Mutating a minibinder against a DUF3467 protein

The target is a DUF3467 domain-containing protein from Chloroflexota.

Target sequence: MQKPPIPDLNLPEDLVSQYVNFVRISHTASEFVMDFSLLLPGVVKPEVESRLVMSPTAMKLFLHAMSENIKRYESKFGEISLPVQHTLADDLFRPTTPEED

Starting binder sequence: GPGLFAFTDDPEVLAQAEEILELLREGDDEEGFQRAAELLAANPDAFLLIEMPPDPDEEANGIYTSYIAMPPRQ

Folding the sequences together gives this model.
Amino acid sequence: MQKPPIPDLNLPEDLVSQYVNFVRISHTASEFVMDFSLLLPGVVKPEVESRLVMSPTAMKLFLHAMSENIKRYESKFGEISLPVQHTLADDLFRPTTPEED
Amino acid sequence: GPGLFAFTDDPEVLAQAEEILELLREGDDEEGFQRAAELLAANPDAFLLIEMPPDPDEEANGIYTSYIAMPPRQ
Repeated sequence: MQKPPIPDLNLPEDLVSQYVNFVRISHTASEFVMDFSLLLPGVVKPEVESRLVMSPTAMKLFLHAMSENIKRYESKFGEISLPVQHTLADDLFRPTTPEED
Repeated sequence: GPGLFAFTDDPEVLAQAEEILELLREGDDEEGFQRAAELLAANPDAFLLIEMPPDPDEEANGIYTSYIAMPPRQ
């Protein structure tokens, strides 16, 4: 019998997994906030199912850990394919028009 | 202005994503997100990333917001 990893997590008896399809990510200088919800037809104001807050350092480490987990997944099960990406944002990436060519 | 990244192999989905972006540009955020919900419910192989520019209060507080929208569970 192997020892559990430290720290071990306690799973409450009433823990219910939540399906989400809509994630709002926002940040300030001091924190990142992730709001998980359901975006559904006919629901005008989706309710936040879960809100998570991380420091910028924690968020950067979270991204790193997620990247490593995806790499391990892909090495075992194959590449996760995404459909073709289309960038439709034009105003955020246009330079201000000074004397540049 | 708002940003939109559409992940799709279907030109009709892309055209509808362009209409969603125009609604967001016009400030009709409620209609824009409702149309996104309808598009994704009808197209389980499509995904959207939406970036909203901060308003002046958000900009003053250094706030930036983006959204990941995925098809709902069938």

Every structure and every effect on binding described here is predicted by computation rather than measured.

The starting binder serves as the first template, and the first variant changes its leucine 14 to methionine, glutamate 18 to arginine and glutamate 51 to aspartate. The predicted effect is negative. Met14 lies against target His86 and Leu88 just as the leucine does. Arg18 trades contact with target Leu88 for a salt bridge to Asp91, while binder Arg25 loses its bridge to target Asp90. Position 51 hardly reaches the target in either form. The new ion pair may simply fail to repay what is lost.

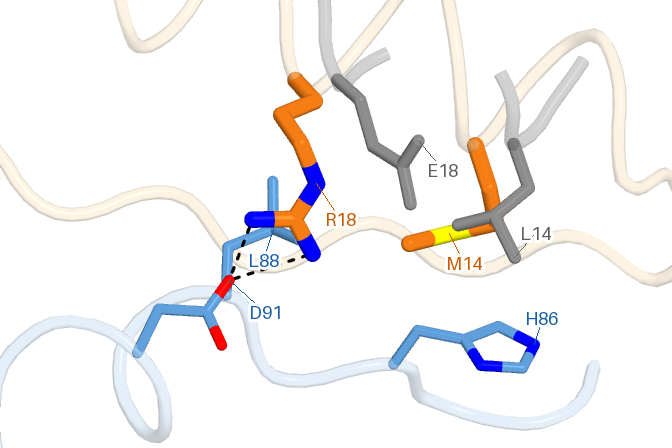
Leucine 14 to methionine and glutamate 18 to arginine, with old side chains in gray, new ones in orange and target His86, Leu88 and Asp91 in blue. In every panel, a dashed line is a polar contact in that particular model; some don't hold up in repeat predictions, and the text doesn't count them.

Changing alanine 37 to lysine, phenylalanine 47 to tyrosine and arginine 73 to glutamine is strongly disfavored by the calculation. In the template, Ala37 nestles against target Leu39, Leu40 and Pro41, Phe47 meets target Pro83, and Arg73 lies along target Tyr19. The variant cannot be placed reliably, so its contacts are unknown. A long, charged lysine plausibly fits badly in the alanine's nonpolar niche, though the other mutations may contribute.

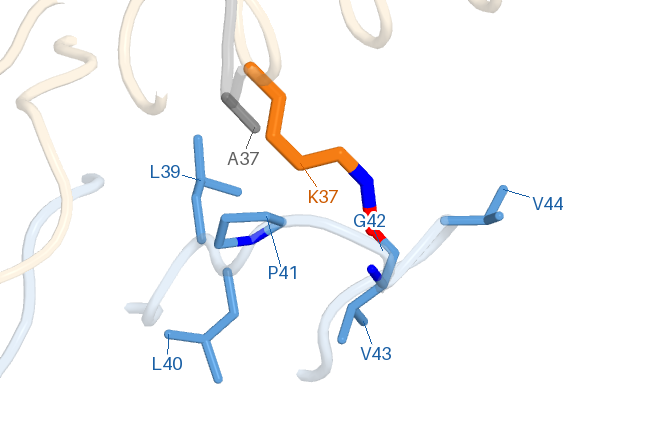
Alanine 37 to lysine, beside the target loop from Leu39 to Val44.

With tyrosine 64 to methionine and proline 72 to threonine, the binder is predicted to bind more weakly. Met64 preserves both the backbone hydrogen bond and the side-chain contact with target His27. Thr72 only grazes target Leu40, on which the proline rests, and binder Arg25 loses its salt bridge. Removing the rigid proline ring may loosen the binder's tail.

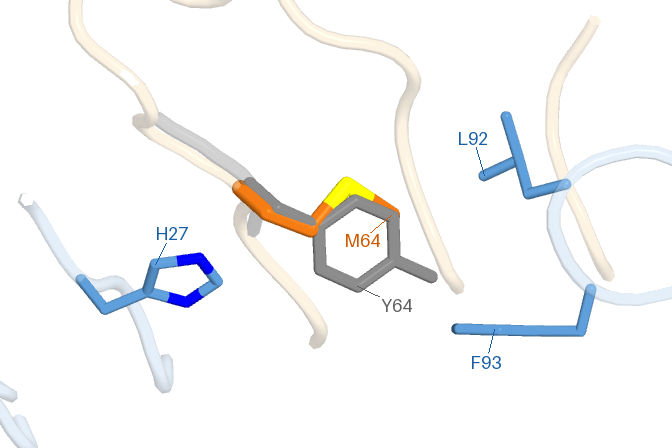
Tyrosine 64 to methionine, with target His27, Leu92 and Phe93.

A variant combining glycine 3 to glutamate with methionine 70 to phenylalanine ranks worse than the template. Glu3 finds no lasting partner, and Phe70 repeats the methionine's backbone hydrogen bonds and packing with target Asn21. The contacts do not explain this result.

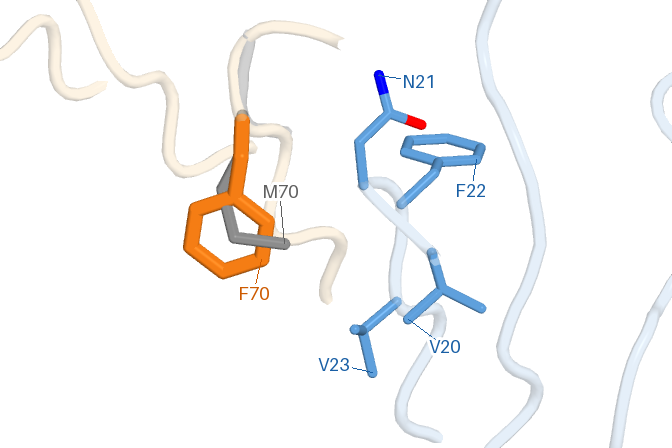
Methionine 70 to phenylalanine, near target Val20, Asn21, Phe22 and Val23.

Next come alanine 6 to glycine, phenylalanine 7 to valine and isoleucine 63 to leucine, and the modelled interaction gets weaker. In the template, the binder's first strand pairs edge to edge with the target segment from Val84 to Leu88. The variant loses the backbone hydrogen bonds from binder positions 6 and 8 to target His86 and Val84. Val7 scarcely reaches target Pro83 and Gln85, which the phenylalanine ring covers, and Leu63 slips off target Thr28. A flexible glycine next to a smaller side chain probably lets the strand peel away.

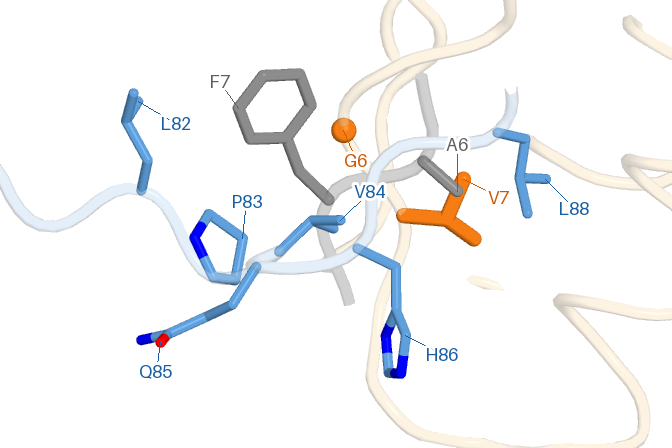
Phenylalanine 7 to valine and alanine 6 to glycine, with target Leu82 through His86 and Leu88.

Mutating leucine 4 to methionine, isoleucine 68 to leucine and methionine 70 to tryptophan has a positive predicted effect, and this variant becomes the template. Trp70 keeps the backbone bonds to target Asn21, spreads across Val20 through Val23, and adds a hydrogen bond to the backbone of Val20. An indole suits such a site because it offers both a broad surface and a hydrogen bond donor. Met4 holds target Leu88 as before, and Leu68 stays paired with target Val23 while losing touch with Ile25. Elsewhere, binder Thr65 gains a hydrogen bond to target Ser26, and binder Arg25 loses its salt bridge. Tryptophan is a plausible contributor, but the mutations are not tested separately.

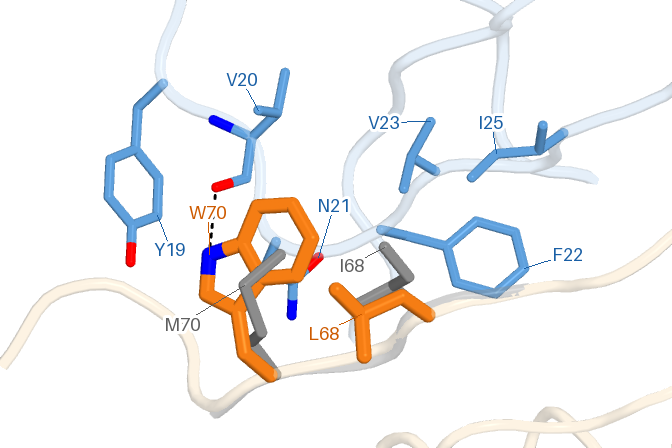
Methionine 70 to tryptophan and isoleucine 68 to leucine, with target Tyr19 through Val23 and Ile25.

On this new template, alanine 41 to leucine together with leucine 68 to lysine ranks far worse. No trustworthy complex emerges, so only the old contacts offer clues. Binder Ala41 sits against target Pro41, where leucine may be too bulky. Binder Leu68 belongs to the strand that pairs with target Val23 and Ile25, a nonpolar setting where a charge is likely to be costly.

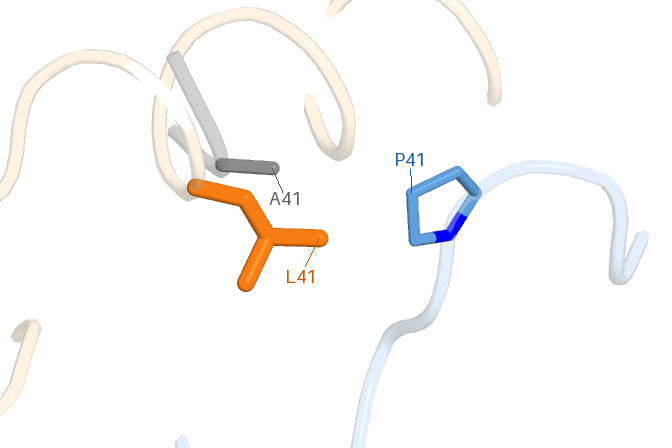
Alanine 41 to leucine, next to target Pro41.

The calculation disfavors the combination of methionine 4 to leucine, glutamine 34 to alanine and tryptophan 70 to phenylalanine. Leu4 makes the same contacts as methionine. Ala34 has no amide with which to continue the glutamine's hydrogen bonds to the backbone of target Gly42 and Val43. Phe70 still covers target Val20 and Asn21, but gives up Phe22, Val23 and the hydrogen bond to Val20. Either set of losses could account for the drop.

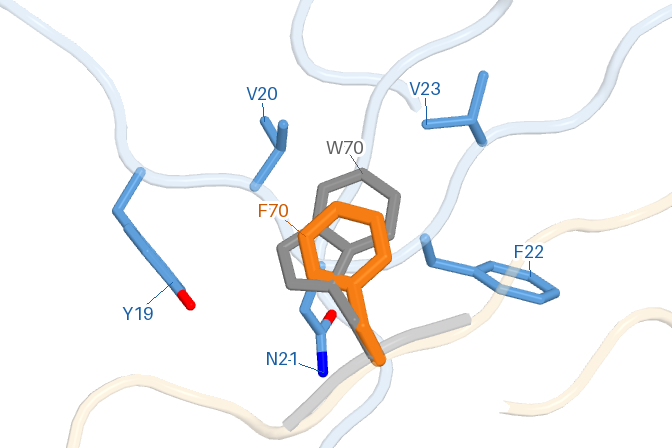
Tryptophan 70 to phenylalanine, beside target Tyr19 through Val23.

When alanine 6 to proline, phenylalanine 7 to leucine and arginine 25 to lysine are made together, the modelled interaction gets much weaker. Proline has no backbone amide hydrogen to donate, and the bond from position 6 to target His86 disappears. Leu7 only brushes the target, binder Met4 lets go of target Leu88, and binder Phe5 leaves target Thr87. Position 25 has little contact to lose, so the likeliest reading is that the first strand comes unpaired.

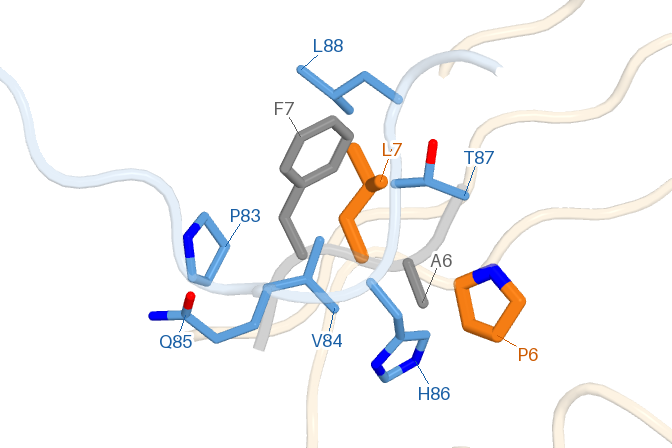
Phenylalanine 7 to leucine and alanine 6 to proline, along target Pro83 through Leu88.

For threonine 8 to methionine with tryptophan 70 to threonine, the predicted effect is negative. Position 8 bonds to target Val84 and His86 through its backbone, and methionine retains both links. Thr70 adds a hydrogen bond to the backbone of target Asn21 but uncovers the stretch from Val20 to Val23 and drops the bond to Val20. A small polar group seems a poor substitute for the indole.

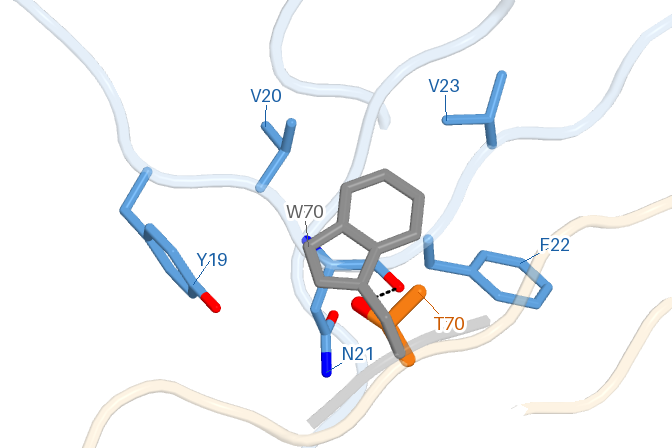
Tryptophan 70 to threonine, with target Tyr19 through Val23.

A binder carrying glutamate 18 to tyrosine, leucine 21 to lysine and alanine 41 to glycine is predicted to bind more weakly. Tyr18 and Lys21 both remain against target Leu88, and the lysine adds a salt bridge to target Asp90. Gly41 loses the alanine's contact with target Pro41 and may also destabilize its helix. As in the first variant, a new salt bridge is not enough to carry the set.

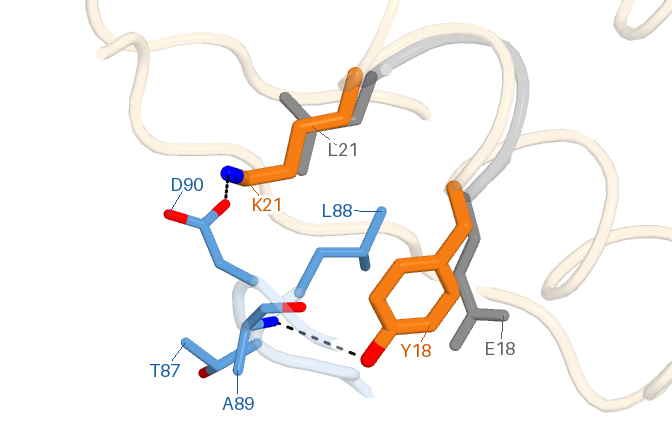
Leucine 21 to lysine and glutamate 18 to tyrosine, near target Thr87, Leu88, Ala89 and Asp90.

Pairing glycine 3 to glutamate with alanine 6 to valine is favored by the calculation, and both mutations enter the template. Val6 keeps the backbone bond to target His86 and now reaches Leu88 with its side chain, while Glu3 settles against target Ala89. Valine's branched shape suits a strand, so it may steady the pairing as well as add nonpolar contact. Glu3 also appears in an earlier, disfavored variant, so it does not guarantee a gain.

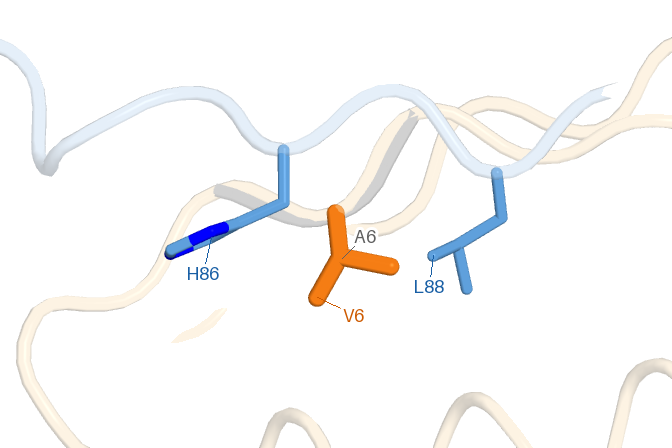
Alanine 6 to valine, with target His86 and Leu88.

The next variant makes three mutations, phenylalanine 7 to glutamine, tyrosine 64 to isoleucine and threonine 65 to tryptophan, and ranks far worse. Gln7 keeps contact with target Pro83 and Gln85 and even hydrogen bonds to the latter. On the binder's third strand, however, Ile64 loses the backbone bond to target His27, and Trp65 lies over target Arg24 and Ser26 without the threonine's hydrogen bond to the serine. Fraying at this end of the pairing may explain part of the decline.

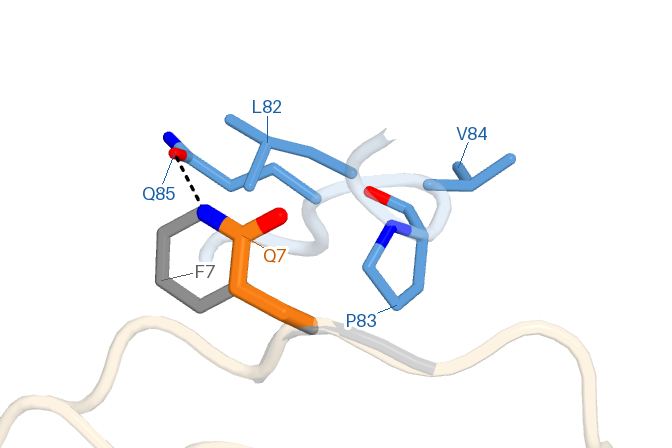
Phenylalanine 7 to glutamine, beside target Leu82, Pro83, Val84 and Gln85.

With proline 2 to isoleucine, arginine 25 to alanine and aspartate 45 to asparagine, the binder is predicted to bind more tightly, and it becomes the template. All three positions lie at the fringe of the interface. Ile2 just brushes target Ala89, Ala25 has no stable partner, and Asn45 skims target Pro83 as the aspartate does. The arginine's salt bridge is already absent from the preceding template, so removing it probably costs little. The contacts give no clear reason for the gain.

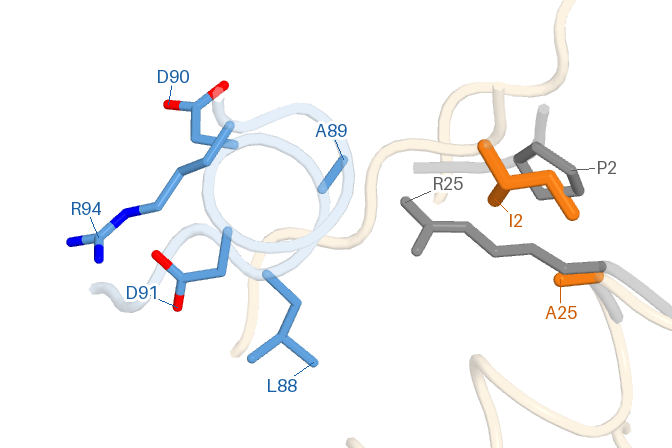
Arginine 25 to alanine and proline 2 to isoleucine, with target Leu88 through Asp91 and Arg94.

Changing glutamine 34 to tryptophan and proline 72 to valine weakens the modelled interaction. Trp34 lies across target Gly42, Val43 and Val44 but forfeits the glutamine's hydrogen bonds to that loop. Its helix neighbors Glu30 and Glu38 lose contact with target Val44 and Pro41, and Val72 shifts from target Leu40 toward Tyr19 and Asn21. The exposed backbone of the target loop may be better served by an amide than by a bulky ring.

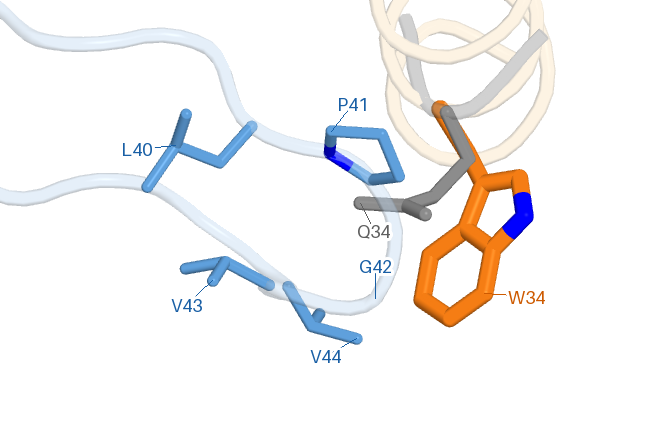
Glutamine 34 to tryptophan, beside target Leu40 through Val44.

Asparagine 45 to tyrosine, combined with tryptophan 70 to phenylalanine, is disfavored by the calculation. Tyr45 remains only marginally in touch with target Pro83. Phe70 again loses target Phe22 and Val23 along with the hydrogen bond to Val20. Because the contacts at position 45 hardly change, this variant supports the inference that the indole's size and donor group matter.

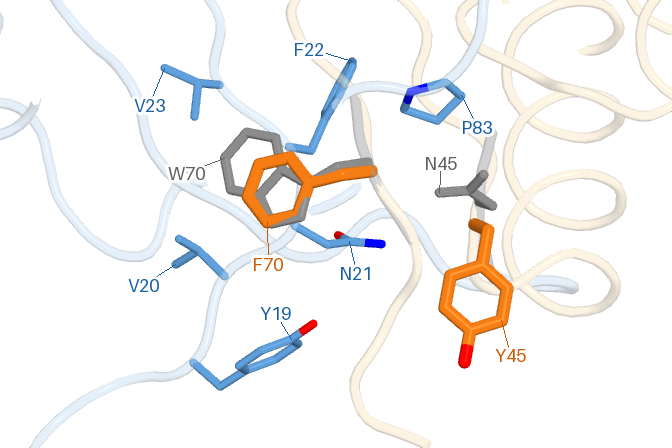
Tryptophan 70 to phenylalanine and asparagine 45 to tyrosine, with target Tyr19 through Val23 and Pro83.

The predicted effect of tyrosine 64 to tryptophan with leucine 68 to arginine is strongly negative. Trp64 keeps the tyrosine's contacts with target His27, and Arg68 retains its backbone bond to target Val23 while adding side-chain contact there. Binder Phe33 loses target Leu39, and binder Thr65 loses its bond to target Ser26. These changes look modest for so large a drop, which may reflect the cost of drawing a charge out of water into nonpolar surroundings.

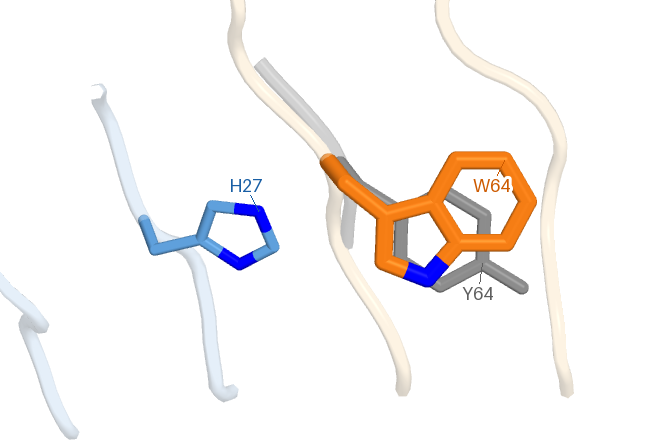
Tyrosine 64 to tryptophan, next to target His27.

A variant with tyrosine 64 to phenylalanine, serine 66 to alanine and leucine 68 to valine ranks worse. Ala66 and Val68 stay paired with target Ile25 and Val23, and the valine gains side-chain contact with Val23. Yet Phe64 loses its backbone bond to target His27, and binder Thr65 and Arg73 lose hydrogen bonds to target Ser26 and Tyr19. Even conservative mutations appear able to loosen both ends of this segment.

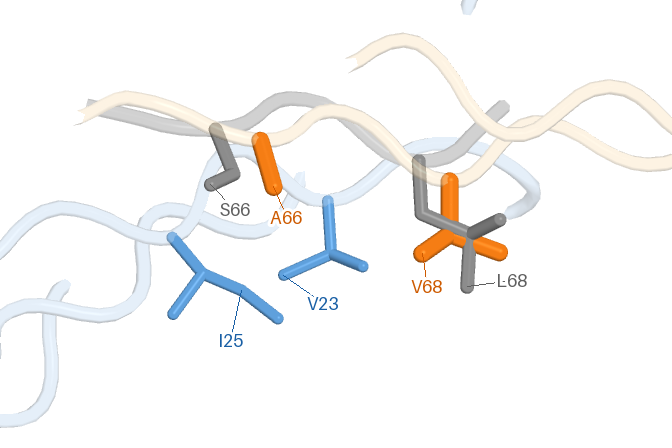
Leucine 68 to valine and serine 66 to alanine, with target Val23 and Ile25.

After aspartate 9 to asparagine, glutamate 18 to aspartate and leucine 68 to lysine, the binder is predicted to bind much more weakly. Asn9 preserves the contacts with target Pro83 and Val84, while the shorter Asp18 nearly loses target Leu88. Lys68 behaves like the arginine before it, lying against target Val23 while binder Phe33 parts from target Leu39. Every variant with a positive charge at position 68 falls sharply, which suggests a shared cause, although each carries other mutations.

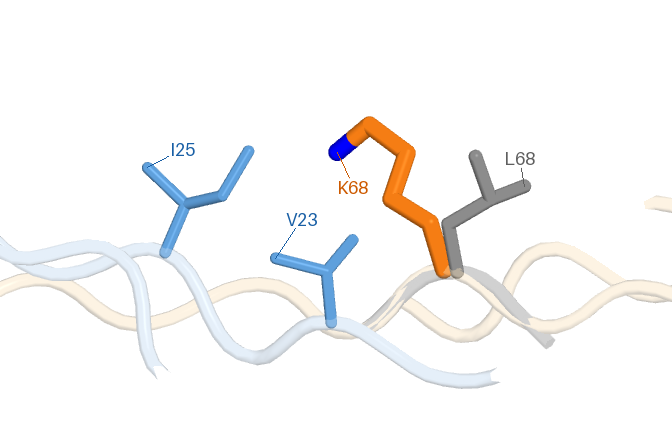
Leucine 68 to lysine, with target Val23 and Ile25.

The best design is the last template, which ranks far better than the starting binder and has a confidently predicted interface. It carries proline 2 to isoleucine, glycine 3 to glutamate, leucine 4 to methionine, alanine 6 to valine, arginine 25 to alanine, aspartate 45 to asparagine, isoleucine 68 to leucine and methionine 70 to tryptophan.

Final binder sequence: GIEMFVFTDDPEVLAQAEEILELLAEGDDEEGFQRAAELLAANPNAFLLIEMPPDPDEEANGIYTSYLAWPPRQ

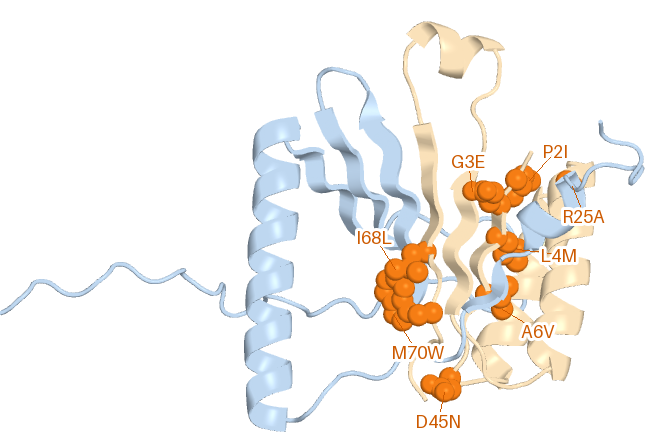
The whole final complex, with the target in pale blue, the binder in pale orange and side chains that differ from the start as orange spheres.

Against this target, the predictions favor a binder that pairs with two strands and holds the loop around target Pro41 with a helix. Since the mutations come in groups, the preferences at single positions are inferences. Binder positions 4, 6 and 8 make backbone bonds to target Leu88, His86 and Val84. The favored arrangement has a strand-forming valine at 6, phenylalanine at 7 over target Pro83 and Gln85, and side chains at 4, 14, 18 and 21 long enough to surround target Leu88.

Binder positions 64, 66, 68 and 70 pair with target His27, Ile25, Val23 and Asn21. Here the calculation prefers tyrosine at 64, a small hydrogen-bonding threonine at 65, a nonpolar leucine at 68 and tryptophan at 70. Facing the target loop from Leu39 to Val44, it favors a binder with glutamine at 34, small alanines at 37 and 41, and proline at 72.

The predictions argue against glycine or proline at binder position 6, lysine or arginine at 68, smaller replacements for Trp70, and large side chains at 37 or 41. They also give little reason to pursue salt bridges to target Asp90 or Asp91, since the best design has neither and relies on backbone pairing supported by close-fitting side chains.